The target is a phenazine biosynthesis A/B family protein from Actinomycetes.

Target sequence: MPFAPEPLAKSVPGRHLIGHFIDWFFDSVPDLCIDSLTVHDTTDPELFVLELNGTATVSQNGKIYANTYCTHMRIRDGRIVLFREYFNPDVVLEAFGHDEIAKGMSSVLAAAGVEVGQ

Starting minibinder: MSFFNEDFDSLDDLEDAFFKHLDKIYEEAVKKSKNPRQAYAAVLFLMEISTFSLFRKMRKLGADEDDFKAIKEKIKEYRKEVEEKFQQLEAQ

Predicted starting complex, target first:
Amino acid sequence: MPFAPEPLAKSVPGRHLIGHFIDWFFDSVPDLCIDSLTVHDTTDPELFVLELNGTATVSQNGKIYANTYCTHMRIRDGRIVLFREYFNPDVVLEAFGHDEIAKGMSSVLAAAGVEVGQ
Amino acid sequence: MSFFNEDFDSLDDLEDAFFKHLDKIYEEAVKKSKNPRQAYAAVLFLMEISTFSLFRKMRKLGADEDDFKAIKEKIKEYRKEVEEKFQQLEAQ
């Protein structure tokens, strides 16, 4: 997550953290709506660029979250082997607020345990 | 109401809803995409996002390791069928 807010950007170390982060995210935006999905081919037959909009209501505070995503995705042998998502981190900060993001990151780290080693 | 926003009372109901949701993803991708290659990428992307939501819901329902193993095998089979369908579409 190269454009994640500063706390999230520092915590993209592994699959274990990503799973707990995704759980927190879906808990925060259970009404997530993905729309305007556009898929772009590249000259590499395995590599795709996706553009989409995500909209939801943040359950913690009732604010509207609406962001644009650009995803680089590599498909090999019927599986996604690269998944790199770019989004506007200022939109996340505005919708969630610093306090809710800090709580969310603490919850993710706690759920992941010491093994993740941040 | 989408799969993401829906709550379920049992693992069986959740599983049934998940695969119906994947069928709808497949149908919409084929309908809306410029070509089979782009449709395939859209399906795999949306399957991945949907699978994250599925696993979250399964954890909330108290699913155990055997439940996850069983559903992962069914998802693997579904992904294989999707791949074969898109290979046939590209051959046409």

All structures and effects on binding described here are computed predictions, not laboratory measurements.

## Trial 1: Position 41

What happens when the starting binder takes Ala41→Tyr? It ranks far worse, and the edit is dropped. Alanine's methyl group rests against the target's Phe48, whereas the tyrosine version cannot be placed reliably on the target. There is probably too little room for a ring.

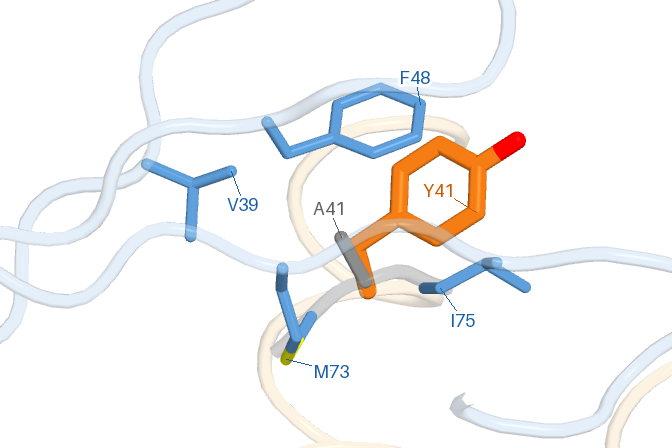
Ala41→Tyr, with the old side chain gray, the new one orange, and target Val39, Phe48, Met73 and Ile75 blue. Only one of the repeated predictions is pictured each time, with dashes for its possible hydrogen bonds; the description keeps to bonds found in a majority of the models.

## Trial 2: Positions 52 and 56

Does Phe52→Lys + Arg56→Asn make a difference? Predicted binding hardly moves, so the starting design stays. Lysine meets the target's Ile22 and Phe26 as the ring did, presumably through its hydrocarbon stem. Asparagine gives up Phe26 and replaces a salt bridge to target Asp27 with a hydrogen bond.

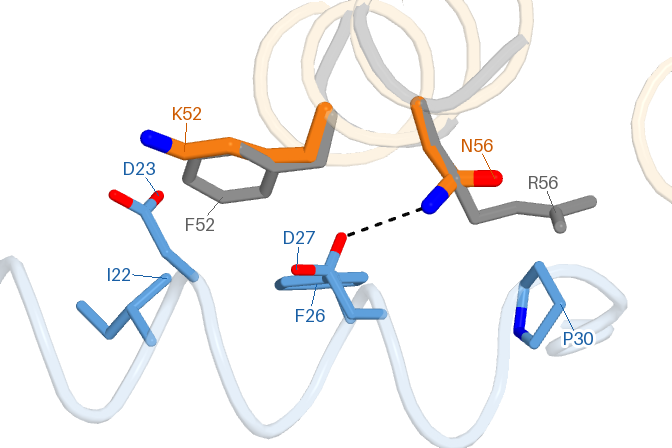
Phe52→Lys + Arg56→Asn near target Ile22, Phe26 and Asp27, with the old binder overlaid on the new pose.

## Trial 3: Positions 37, 40 and 46

How does Arg37→Glu + Tyr40→His + Leu46→Ile fare? It is predicted to bind more weakly and is discarded. Glutamate loses arginine's hydrogen bond to the backbone of target Pro45. Position 40 still only grazes the target, and position 46 still meets its Leu37. No single edit can be blamed.

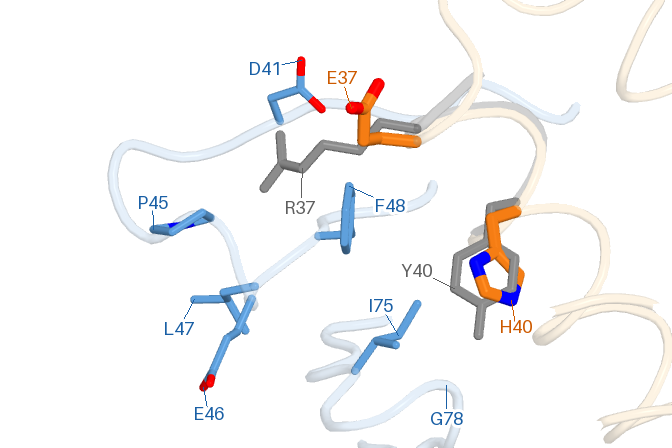
Arg37→Glu + Tyr40→His near target Pro45, Phe48 and Gly78.

## Trial 4: Positions 38 and 83

What comes of Gln38→Arg + Glu83→His? The pair is predicted to stabilize the complex, and both edits are kept. Arginine trades glutamine's hydrogen bonds to target Val39 and Asp41 for a salt bridge with Asp41. Histidine settles against target Asp77 and Gly78, where glutamate only brushed Gly78. Both changes plausibly suit their acidic neighbors.

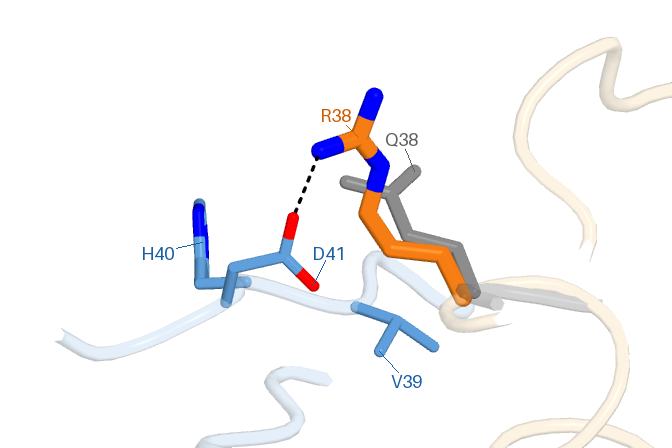
Gln38→Arg beside target Val39, His40 and Asp41.

## Trial 5: Position 4

Does the added hydroxyl of Phe4→Tyr matter? The design ranks about level with the best design so far, and phenylalanine stays. Either ring only skims the target's Pro30 and Leu32, and tyrosine's extra contacts with target Phe26 and Ile34 are just as faint.

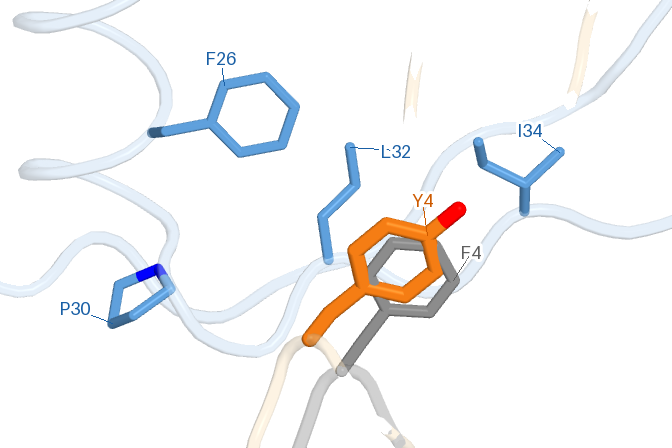
Phe4→Tyr near target Phe26, Pro30, Leu32 and Ile34.

## Trial 6: Positions 40, 42 and 53

What about Tyr40→His + Ala42→Arg + Ser53→Lys? This version is predicted to bind more tightly and becomes the best design so far. Where the short side chains made little contact, Arg42 and Lys53 hydrogen-bond to the target backbone at Leu37 and Pro30, respectively. Their reach may help, although position 40 also shifts from target Ile75 to Gly78.

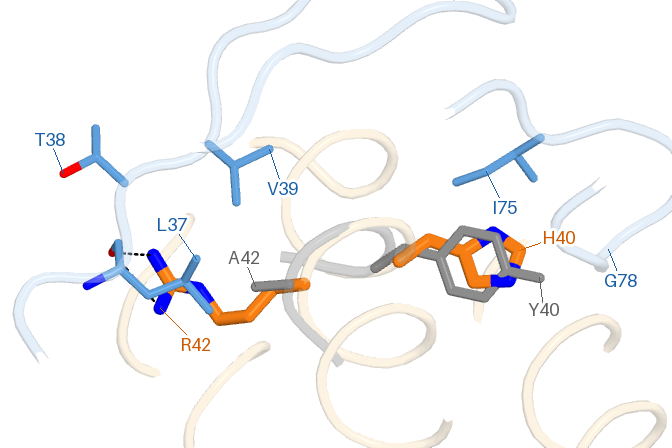
Tyr40→His + Ala42→Arg near target Leu37, Ile75 and Gly78.

## Trial 7: Positions 40, 42 and 49

Where does His40→Asn + Arg42→Ala + Ile49→Lys lead? Predicted binding is much the same, so none is adopted. Position 40 lets go of target Gly78 and position 42 loses its backbone hydrogen bond, while Lys49 adds a salt bridge to target Glu85. Gains and losses may cancel.

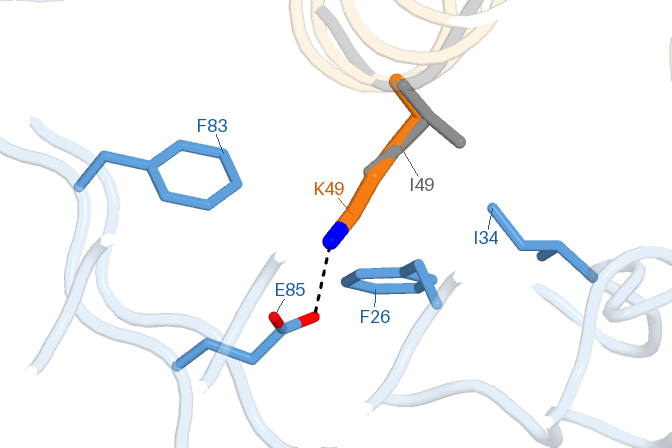
Ile49→Lys among target Phe26, Ile34, Phe83 and Glu85.

## Trial 8: Positions 44 and 83

How does the complex respond to Leu44→Ile + His83→Lys? The pair is predicted to destabilize it and is dropped. Isoleucine, which branches closer to the backbone, keeps target Ile75 and Ile80 but exchanges Arg79 for Gly78. Lysine gains a salt bridge to target Asp77 and loses Gly78. Either change of shape could be responsible.

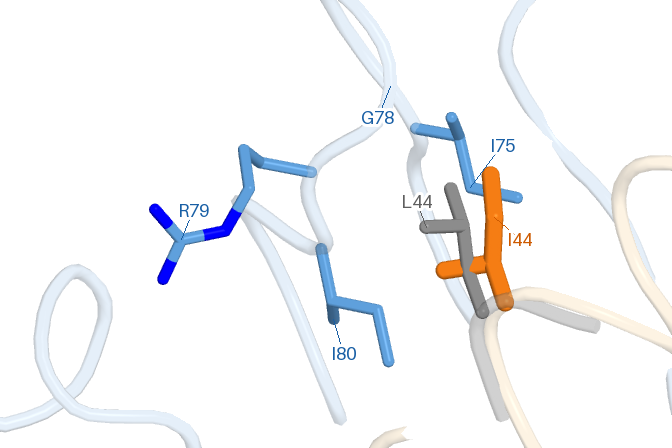
Leu44→Ile beside target Ile75, Gly78, Arg79 and Ile80.

## Trial 9: Position 49

What does trimming a carbon with Ile49→Val do? The ranking is essentially unchanged, and isoleucine remains. Both side chains lie against the target's Ile34, so the extra carbon seems dispensable.

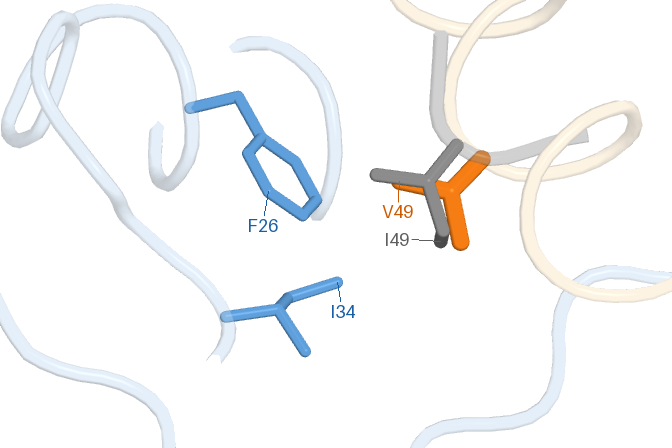
Ile49→Val beside target Phe26 and Ile34.

## Trial 10: Position 3

What follows from Phe3→Glu in the binder's opening loop? The design ranks better, and the edit carries forward. Phenylalanine had no consistent partner, but glutamate lies against target Cys33 and hydrogen-bonds to the backbone of Ile34, perhaps anchoring the loop. The binder's Lys53 also moves its hydrogen bond from target Pro30 to Leu32.

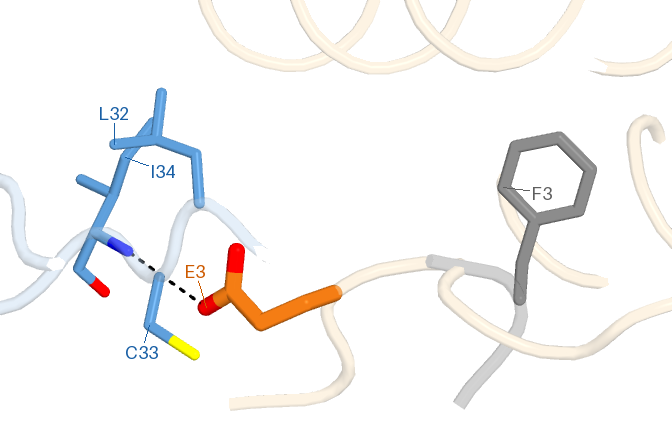
Phe3→Glu near target Leu32, Cys33 and Ile34, with the old binder overlaid on the new pose.

## Trial 11: Positions 56 and 79

Does Arg56→Glu + Arg79→Leu shift the balance? Predicted stability stays about the same, and both arginines are retained. Glutamate adds contacts with target Phe26 and Asp27, possibly offset by repulsion from that aspartate. Leucine loses touch with the target's own Arg79.

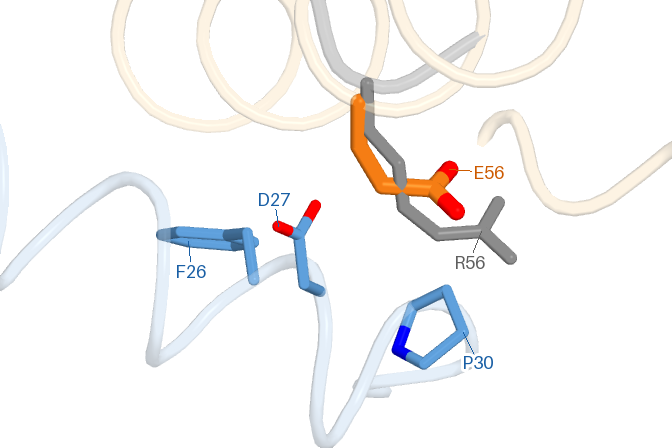
Arg56→Glu near target Phe26, Asp27 and Pro30.

## Trial 12: Positions 1, 41 and 49

What is the effect of Met1→Val + Ala41→Met + Ile49→Leu? The design is predicted to bind far more weakly and is set aside. Position 1 had little contact to lose, and Leu49 keeps the same partners. Met41 reaches beyond target Phe48 to Val39 and Ile75, while the binder's Arg37, His40 and Leu44 lose contacts. Given trial 1, crowding at 41 is the likeliest cause.

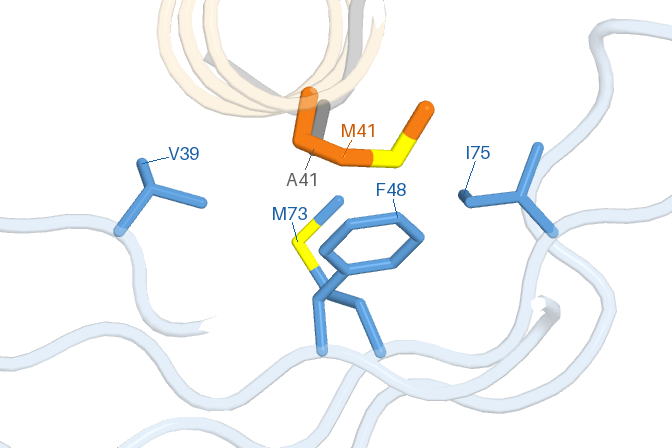
Ala41→Met among target Val39, Phe48, Met73 and Ile75.

## Trial 13: Position 48

Does shortening an acid with Glu48→Asp change anything? It ranks about the same, so glutamate stays. Aspartate scarcely reaches the target's Ile80, which glutamate rests on, suggesting that this contact contributes little.

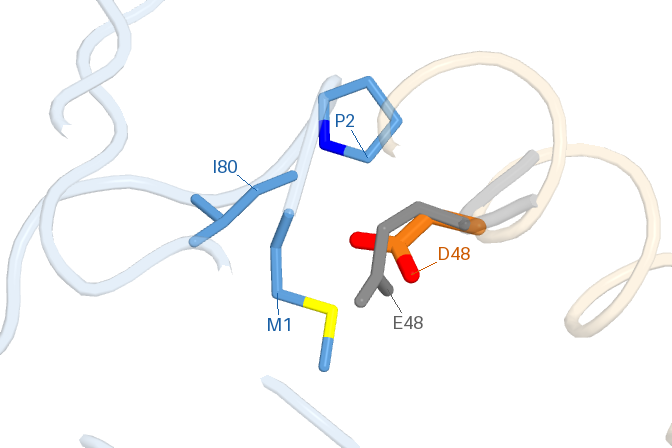
Glu48→Asp near target Met1, Pro2 and Ile80.

## Trial 14: Positions 1 and 38

How does Met1→Asn + Arg38→Gln compare? It is predicted to bind about as tightly and is not taken up. Position 1 remains peripheral, while glutamine restores its hydrogen bonds to target Val39 and Asp41 in place of the salt bridge. That cautions against crediting arginine alone for trial 4.

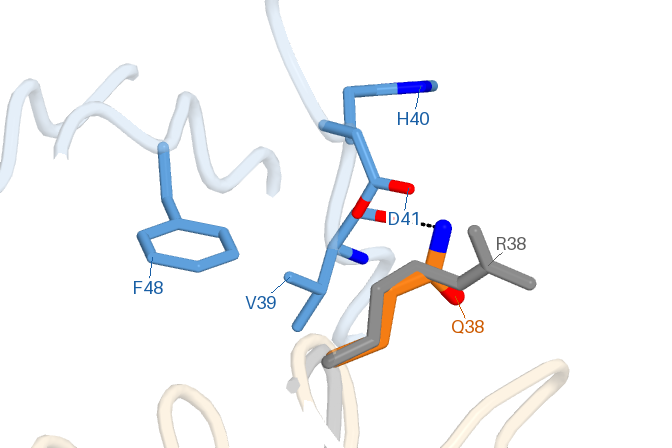
Arg38→Gln beside target Val39, Asp41 and Phe48.

## Trial 15: Positions 3 and 56

What does Glu3→Leu + Arg56→Trp bring? The ranking holds steady, and neither edit is kept. Leucine touches target Leu32 and Ile34 without glutamate's hydrogen bond, though the binder's Met1 now bonds to that same backbone. Tryptophan spreads over target Asp23, Phe26 and Pro30, but binder Ile49 and Phe52 lose Phe26, perhaps an even trade.

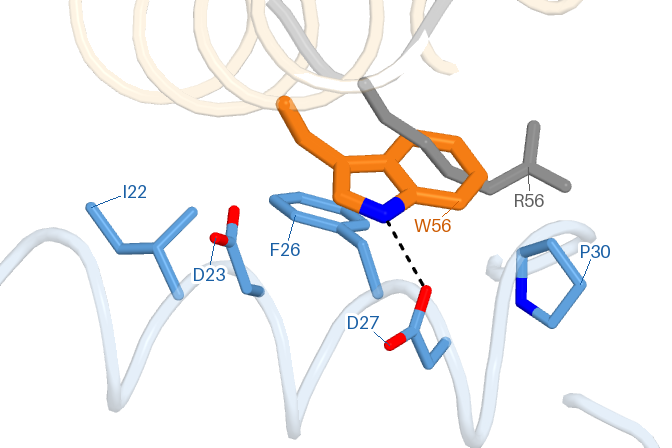
Arg56→Trp near target Asp23, Phe26, Asp27 and Pro30.

## Trial 16: Positions 41 and 45

How does Ala41→Ile + Phe45→Asn turn out? The pair is predicted to destabilize the complex severely and is rejected. Phe45 fills a largely hydrophobic pocket of target Leu37, Leu50, Leu52, Thr71, Met73 and Phe83, while the small, polar asparagine reaches only Leu50 and Met73. Ile41 adds contacts, but its neighbors lose some, as with methionine. An underfilled pocket and crowding may both contribute.

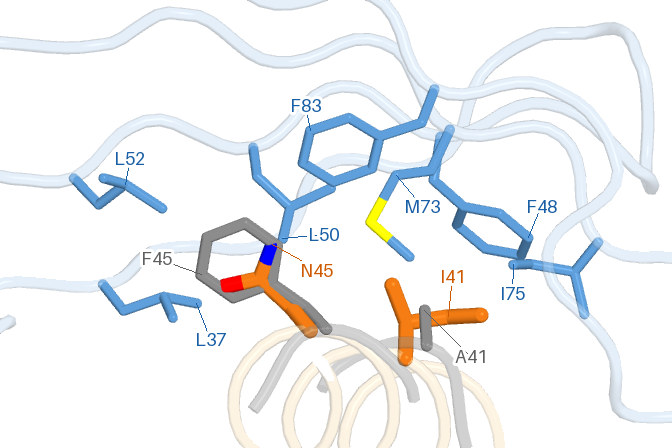
Ala41→Ile + Phe45→Asn among target Leu37, Phe48, Leu50, Met73 and Phe83.

## Trial 17: Position 1

Does removing a side chain with Met1→Gly register? Predicted binding is little altered, and methionine stays. It only brushes target Ile34, and glycine only brushes Cys33, so little seems to be at stake.

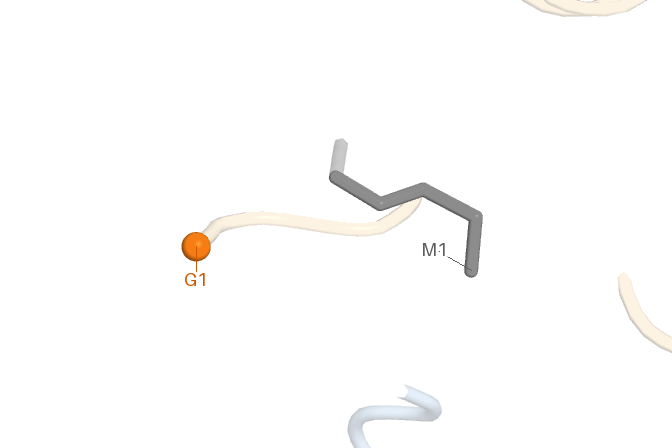
Met1→Gly, with the old binder overlaid on the new pose and no target residue near enough to draw.

## Trial 18: Positions 48 and 59

What if Glu48→Gln + Arg59→Ile removes two charges? The result ranks alongside the best design so far, which stands. Glutamine loosens contact with target Ile80, and isoleucine forfeits salt bridges to target Asp23 and Asp27. The binder's Arg56 now pairs with Asp23, which may compensate.

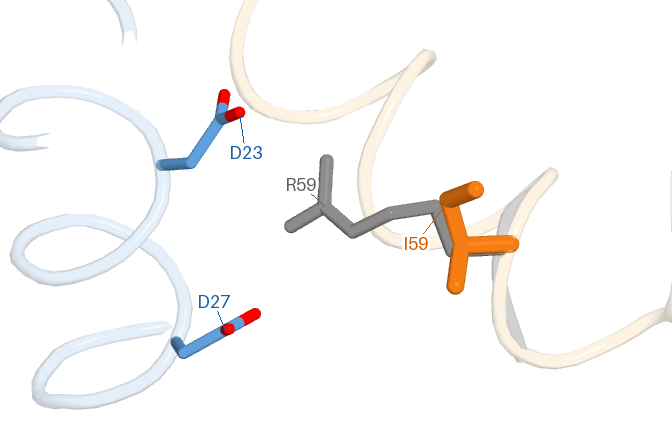
Arg59→Ile near target Asp23 and Asp27.

## Trial 19: Positions 37 and 79

What results from Arg37→Ala + Arg79→Lys? Predicted stability is similar, and the edits are left out. Alanine still meets target Phe48 but loses the Pro45 hydrogen bond, while lysine leaves the target's Arg79. Losing that hydrogen bond therefore seems insufficient to explain trial 3.

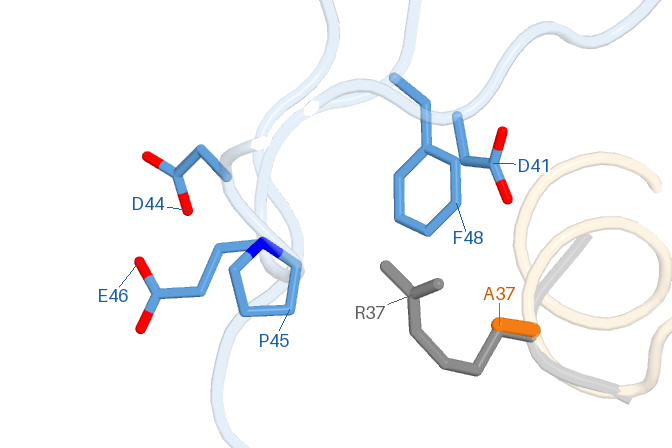
Arg37→Ala near target Pro45, Glu46 and Phe48.

## What this target wants

The best design overall: MSEFNEDFDSLDDLEDAFFKHLDKIYEEAVKKSKNPRRAHARVLFLMEISTFKLFRKMRKLGADEDDFKAIKEKIKEYRKEVHEKFQQLEAQ

It carries Phe3→Glu + Gln38→Arg + Tyr40→His + Ala42→Arg + Ser53→Lys + Glu83→His and ranks far better than the start, with a confidently predicted interface.

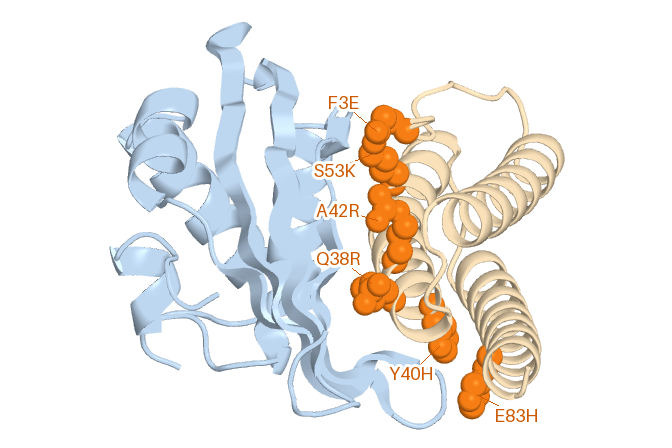
The final complex, with the target pale blue, the binder pale orange and the changed side chains as orange spheres.

The predictions favor a closely fitted hydrophobic center on the binder's second helix: tiny Ala41 against target Phe48, aromatic Phe45 in the neighboring pocket, and Leu44 against target Ile75 and Ile80. The evidence is strongest at 41, since 44 and 45 only changed alongside other positions.

Around that center, they favor polar side chains that reach the target's backbone, as Glu3, Arg42, Lys53 and His83 do, although only Glu3 improves the ranking in isolation. Binder position 38 accepts arginine or glutamine opposite target Asp41, and binder positions 1, 4, 48, 49, 52, 56, 59 and 79 tolerate the replacements tried.

Above all, the predictions argue against bulk at 41 and, less certainly, a small polar residue at 45. They also disfavor Glu37 with His40 and Ile46, and Ile44 with Lys83, even though that last pair adds a salt bridge.